# A nanobody on the helices of a Sel1 repeat protein

The surface this nanobody covers is mostly helical, with hydrocarbon side chains set among charged and polar ones. It belongs to a Sel1 repeat family protein from an unclassified Acinetobacter, and the sequence used may be just one domain. All poses and outcomes here are computed, with nothing measured at the bench.

The target: MNFRLYFLPLVIVFFLSSCSSSSSEPLILSEQQEKNILNEYKGLLEKKKYEKAYKKLLTLENVNNISSYAKNELGNFYENGIYVDKNLDSALKYYAEAGNENYIPAIYNVGRVRLEQGYYTEAASIFKEIENRFLS

The starting nanobody: QVQLQESGGGLVQAGGSLRLSCAVSGIRFFLGIFYWYRQAPGKQRELVAIIDVANGTKYADSAKGRFTISRDNTKNTVYLQMDNLKPEDTAVYYCNALYQSENYWGQGTQVTVSS

Predicted structure:
Amino acid sequence: MNFRLYFLPLVIVFFLSSCSSSSSEPLILSEQQEKNILNEYKGLLEKKKYEKAYKKLLTLENVNNISSYAKNELGNFYENGIYVDKNLDSALKYYAEAGNENYIPAIYNVGRVRLEQGYYTEAASIFKEIENRFLS
Amino acid sequence: QVQLQESGGGLVQAGGSLRLSCAVSGIRFFLGIFYWYRQAPGKQRELVAIIDVANGTKYADSAKGRFTISRDNTKNTVYLQMDNLKPEDTAVYYCNALYQSENYWGQGTQVTVSS
């Protein structure tokens, strides 16, 4: 059980907005730095270096313009059990964090996981919201 | 505009039960984290229960074993089932949502437990 990921962010975020013991300030990177970091991560995936890829994603959660992408990728690791044990609850939490940053692929992924869990009406509602946003 | 509207409060005898509802609009409900708080006259507002996006729950010690938070993502509603109510549970109960790093509050519903 990955005690650190599952327990600490949930407790700190939900109970104490002003008393969070520590949170890193978001890093702001140049556009070229972002591309380099993302290319490095994608290279790790292509070489199936999943432990390194996972640990890289953890460092990117607090990087401003990459945060949502990294969280969505972490959701995928938990959904599919890549390097970590498969855990749909952890996947949903990561996807929801990215979705709350308006990262549309993560919102789609919440709907897809709900569909897989058999919550068909809920999933359909999520997909309809995404579709209406693109059609308007 | 985000709106939270509580209902289901009222007067109940000690040992009784009530179910509070919180209807939520103006946010993507399925992404929200929801809380119940309560505030008795002359006291500080205190957390009662939390429910996250994966239906994970957490309770204050005073609520454990008696209260149950739940959510229905198809009805955009959060619930608080309160069983075995005690006079010390008398308070205004508030629904709260954390959404996109902002907190949103309902107006509250009065729960009064008579001995």

Nanobody residues are numbered straight along the chain, and CDR1, CDR2 and CDR3 are its binding loops. Each candidate is made from, and compared with, the best design so far, called the baseline.

## CDR3 and CDR2

What happens when the binder's glutamine 100 changes to asparagine? The starting design has no reliable pose, so this CDR3 residue has no known partners. Predicted binding is weaker. The shorter amide leaves the pose unresolved, with no contacts to explain the loss.

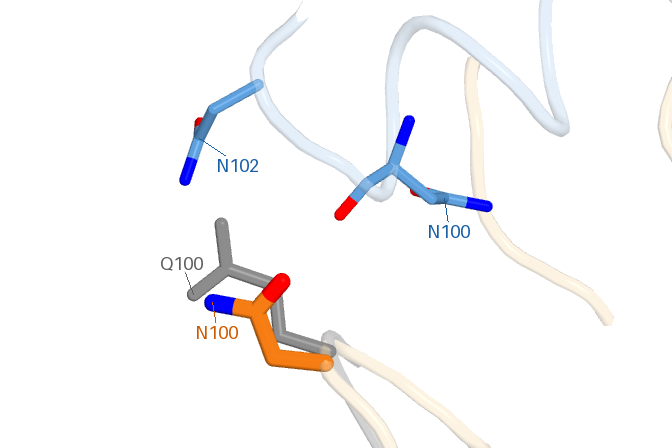
Glutamine 100 to asparagine near target Asn100 and Asn102, with the old side chain gray, the new one orange and target residues blue. Here and below, any dashes link polar atoms that lie close in one sampled model; a bond that most other predictions lack is treated as absent in the text.

How about alanine 54 to threonine, in CDR2? The alanine's neighbors are equally uncertain. The change is predicted to be harmless but no help. The pose stays in doubt, and the starting design remains the baseline.

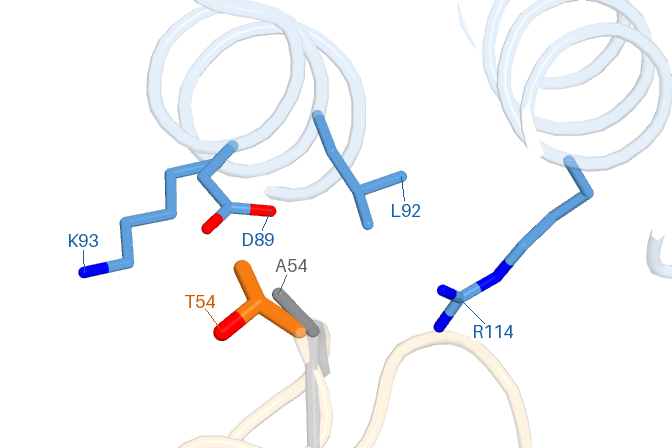
Alanine 54 to threonine near target Asp89, Leu92, Lys93 and Arg114, with the old binder laid onto the new pose.

And if alanine 54 to threonine comes with leucine 98 to glutamate, in CDR3? Neither old residue can be placed against the target. Together the changes are predicted to stabilize the complex, and both enter the baseline. A pose emerges in which Thr54 rests against the target's Asp89 and Lys93. Glu98 has no consistent partner, so any contribution from it is probably indirect.

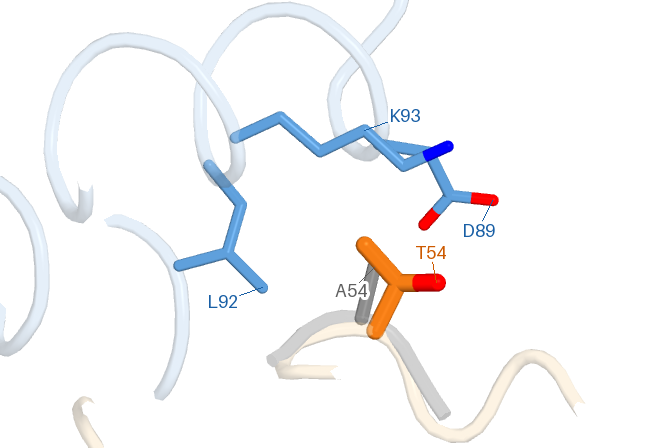
Alanine 54 to threonine, with target Asp89, Leu92 and Lys93.

## CDR1 and CDR2

What does phenylalanine 34 to methionine do? This CDR1 residue makes no lasting contact with the target. The candidate is expected to be a stronger binder and becomes the baseline. Met34 also stays off the target, and the binder's Gln100 loses a hydrogen bond to target Asn102, so the contacts don't explain the gain.

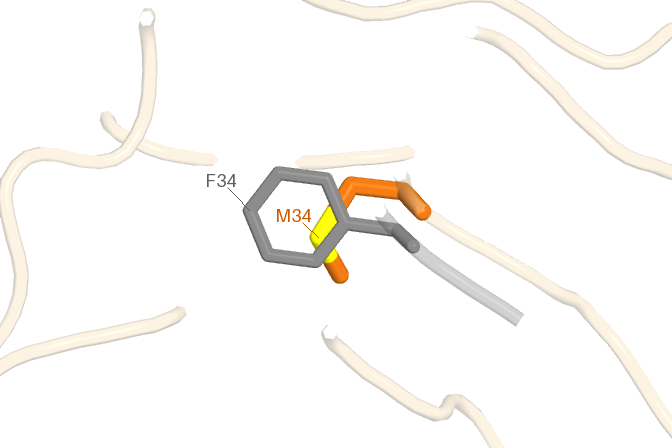
Phenylalanine 34 to methionine, with no target residue close enough to draw.

What comes of changing valine 53 to alanine? The CDR2 valine lies against the target's Lys93 and Ala96, and its backbone hydrogen-bonds to Arg114. The result is a large predicted loss. The binder no longer docks reliably, perhaps because a lone methyl group fills too little space to seat the loop.

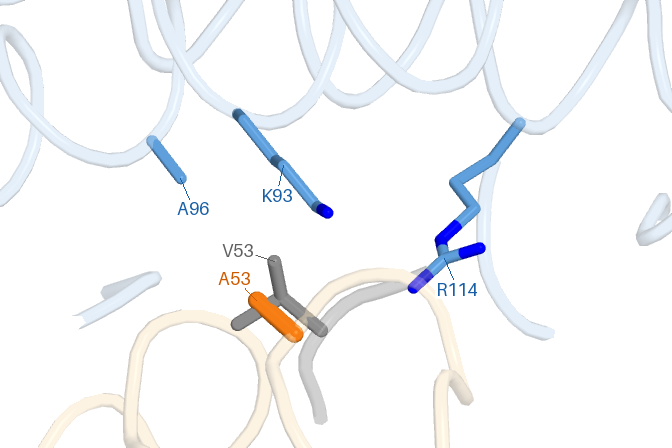
Valine 53 to alanine, with target Lys93, Ala96 and Arg114.

What if position 54 goes back, threonine 54 to alanine? The threonine touches target Asp89 and Lys93. Predicted binding is about the same, and the baseline keeps Thr54. Alanine meets Asp89 and Leu92, so either small residue seems to serve. This points to Glu98 as the source of the earlier paired gain.

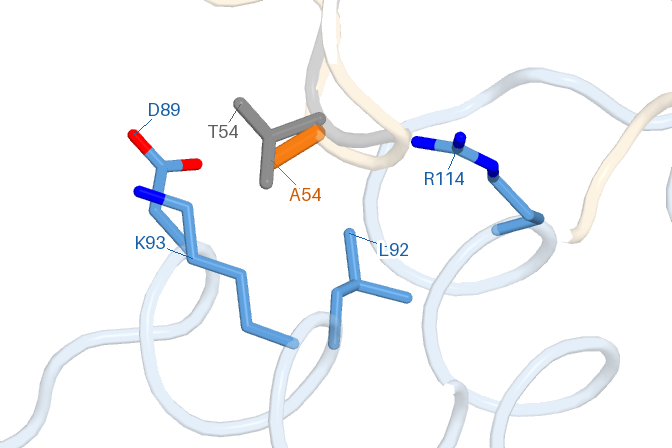
Threonine 54 to alanine, with target Asp89, Leu92, Lys93 and Arg114.

How does phenylalanine 30 to valine fare? The CDR1 ring sits on a hydrophobic patch made of the target's Ile107, Val110 and Ile126. The change is predicted to destabilize the complex severely. No dependable pose survives, probably because valine cannot span the patch as a broad ring does.

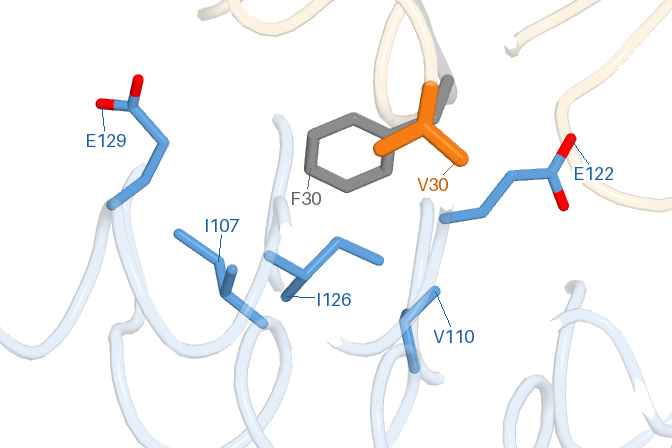
Phenylalanine 30 to valine, with target Ile107, Val110, Glu122, Ile126 and Glu129.

## Around the target's Asn100

What about glycine 56 to serine together with glutamine 100 to asparagine? Gly56, in CDR2, has no regular partner, while the binder's Gln100 leans on target Asn100 and hydrogen-bonds to its backbone. The candidate is expected to be a weaker binder. Ser56 finds no partner, and the new asparagine keeps the touch but loses the hydrogen bond, while binder Tyr99 moves against target Asn100. Shorter reach would fit this result and that of the first candidate, though the serine may share the blame.

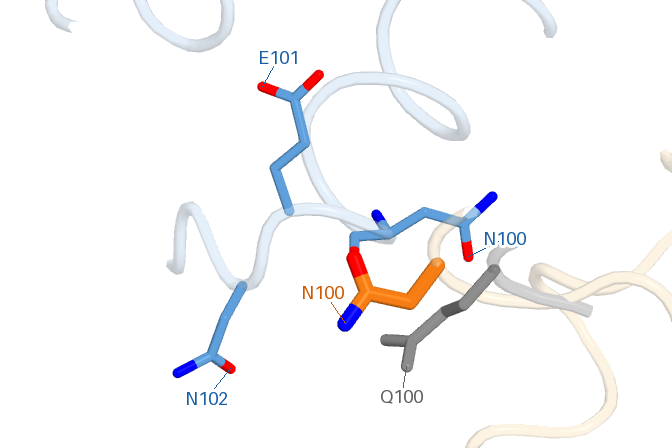
Glutamine 100 to asparagine, with target Asn100, Glu101 and Asn102.

Next door in CDR3, what does serine 101 to lysine bring? The serine has no persistent contact with the target. The answer is a predicted gain, and Lys101 joins the baseline. The lysine has no such contact either. An effect on loop shape or overall charge is possible, but the interface offers no explanation.

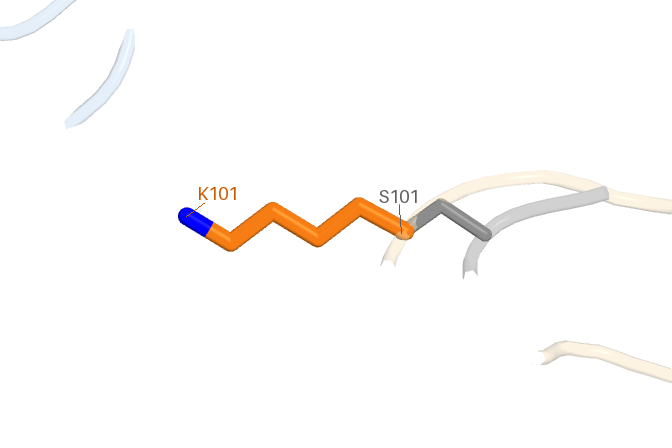
Serine 101 to lysine, with no target residue close enough to draw.

## The target's Lys93 and Ile107

What follows from aspartate 52 to tyrosine? This CDR2 aspartate forms a salt bridge with target Lys93. Predicted binding is far weaker. Tyr52 finds no stable partner, and the binder's Val53 and Thr54 both lose touch with Lys93, although its Leu31 gains contact with target Ile107. The charge pair probably helps hold this whole stretch of loop against the lysine.

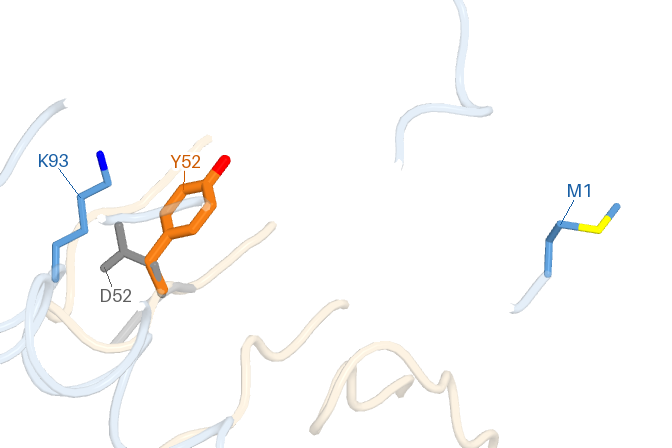
Aspartate 52 to tyrosine, with target Met1 and Lys93.

How does CDR1 take phenylalanine 29 to proline? The phenylalanine has no sustained contact with the target. The change is predicted to be very harmful. The pose shifts, bringing Pro29 against target Ile107 and Glu129, binder Leu31 against Val110, and binder Tyr99 against Asn100. Meanwhile the binder's Arg28 loses its hydrogen bond to target Asn102 and its contact with Ile107, though it also escapes the like charge of Arg133. Proline restricts the backbone and may reshape the loop at a cost the new contacts cannot repay.

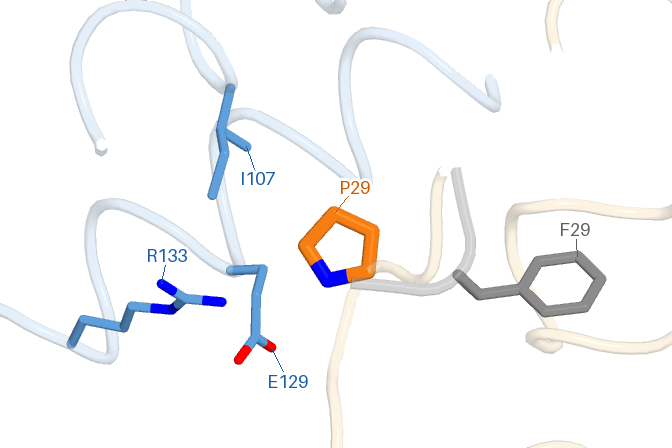
Phenylalanine 29 to proline near target Ile107, Glu129 and Arg133, with the old binder laid onto the new pose.

What about aspartate 52 to asparagine? Again the starting point is the salt bridge to target Lys93. This candidate is expected to be a much weaker binder. Asn52 only grazes the lysine. Since asparagine is nearly the same size as aspartate but neutral, charge looks like the property that both it and tyrosine are missing.

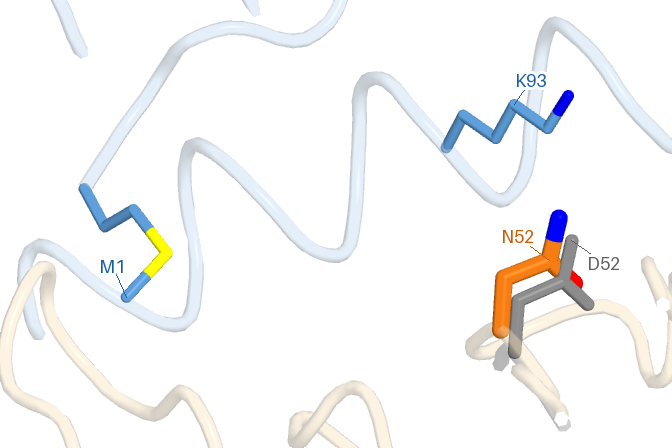
Aspartate 52 to asparagine, with target Met1 and Lys93.

## CDR1 and the hydrophobic patch

What happens with phenylalanine 30 to aspartate? The ring being replaced covers target Ile107, Val110 and Ile126. The predicted loss is large. The pose becomes uncertain, as might be expected when a small charged group that prefers water faces hydrocarbon side chains.

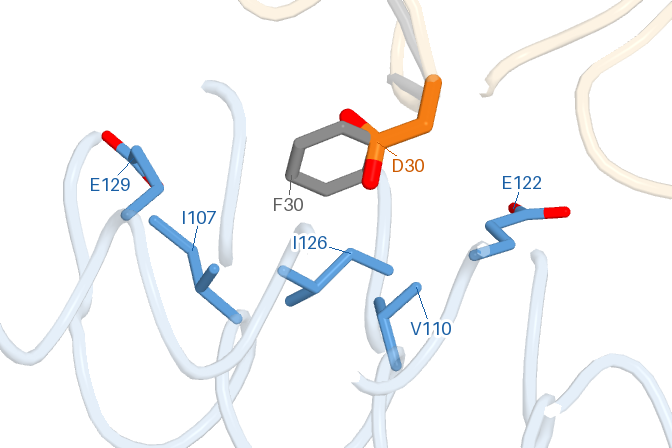
Phenylalanine 30 to aspartate near target Ile107, Val110, Glu122, Ile126 and Glu129, with the variant laid onto the earlier design's pose.

And phenylalanine 30 to isoleucine? The same three target contacts are at stake. Here too, predicted binding is much weaker. The model cannot settle on a pose. Taken with valine and aspartate, this suggests that being hydrophobic is not enough, and that the patch needs the ring's size or flat shape.

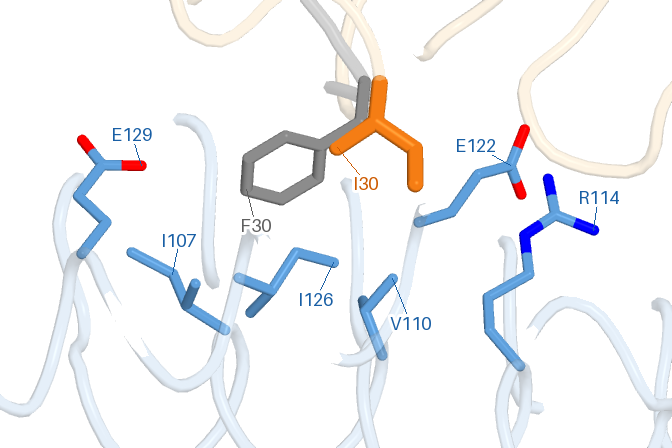
Phenylalanine 30 to isoleucine, with target Ile107, Val110, Arg114, Glu122, Ile126 and Glu129.

What if phenylalanine 29 to proline is paired with tyrosine 99 to serine? Phe29 has no regular partner, and Tyr99, in CDR3, just brushes target Asn100. The pair is predicted to destabilize the complex greatly. No trustworthy pose remains. Proline alone already brings a large predicted loss, so the serine's share is unclear.

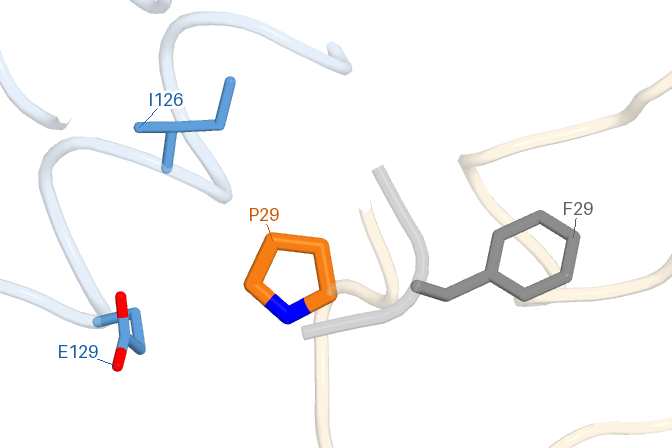
Phenylalanine 29 to proline near target Ile126 and Glu129, with the variant laid onto the earlier design's pose.

## CDR2 beside the target's Ala96

How does valine 53 to tyrosine compare? Valine nestles against target Lys93 and Ala96, with its backbone bonded to Arg114. The change is predicted to be harmful, though less so than alanine. Tyrosine keeps all those contacts, so they don't account for the loss. The bigger side chain may simply fit less comfortably.

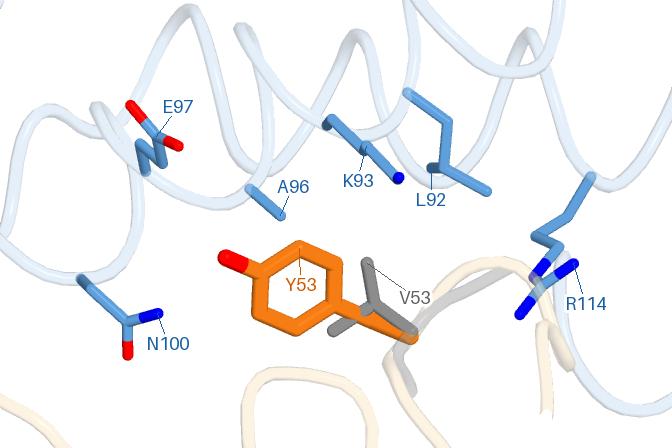
Valine 53 to tyrosine, with target Leu92, Lys93, Ala96, Glu97, Asn100 and Arg114.

And valine 53 to proline? The valine again supplies side-chain contact with target Lys93 and Ala96 and a backbone bond to Arg114. Predicted binding is far weaker. The binder cannot be placed with any certainty. Proline is close to valine in size, but its ring may bend the backbone away from the shape these contacts need.

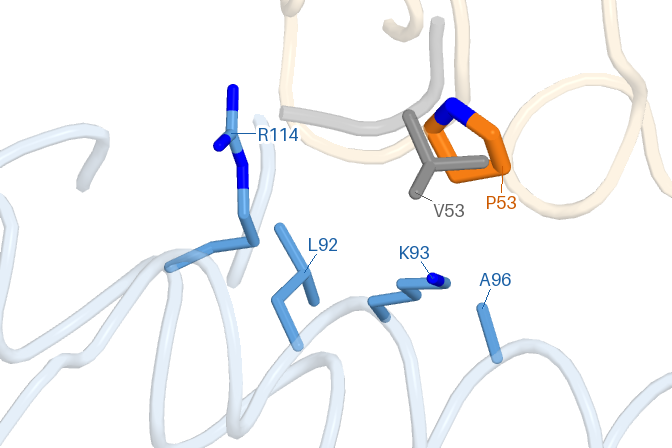
Valine 53 to proline, with target Leu92, Lys93, Ala96 and Arg114.

## The whole interface

The best design carries four changes: phenylalanine 34 to methionine, alanine 54 to threonine, leucine 98 to glutamate and serine 101 to lysine. It is expected to be a much stronger binder than the start, with a moderately confident interface.

Its sequence: QVQLQESGGGLVQAGGSLRLSCAVSGIRFFLGIMYWYRQAPGKQRELVAIIDVTNGTKYADSAKGRFTISRDNTKNTVYLQMDNLKPEDTAVYYCNAEYQKENYWGQGTQVTVSS

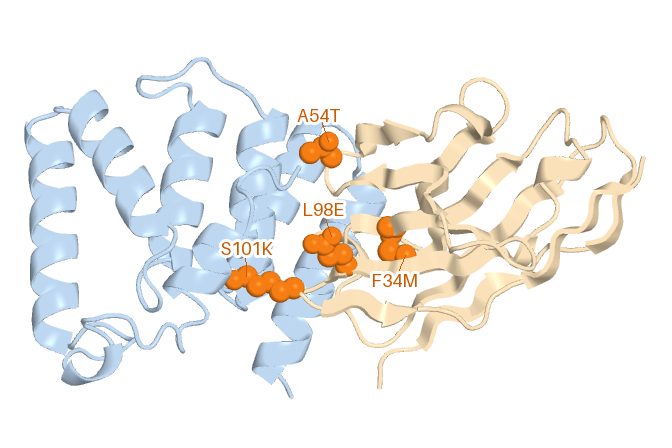
The final complex, with the target pale blue, the binder pale orange and the side chains that differ from the start as orange spheres.

On this target, the predictions favor a large aromatic side chain at binder position 30 over Ile107, Val110 and Ile126, and a negative charge at 52 facing Lys93. They favor a compact, branched hydrophobic residue at 53, beside Lys93 and Ala96, with its backbone able to bond to Arg114. Glutamine is preferred to asparagine at 100, probably for its reach, while 54 accepts threonine or alanine. Met34, Glu98 and Lys101 are favored despite having no consistent target contact.

Other modelled contacts go untested by direct changes. The binder's Arg28 forms a salt bridge with target Glu129 and a hydrogen bond with Asn102, and its Leu31 lies against Ala96, Gly99 and Asn100. In the framework, Asn73 hydrogen-bonds to target Glu122, and Thr74 touches Thr121 and Glu122.

The predictions argue against smaller side chains at binder position 30, neutral ones at 52, alanine or tyrosine at 53, and proline at either 29 or 53.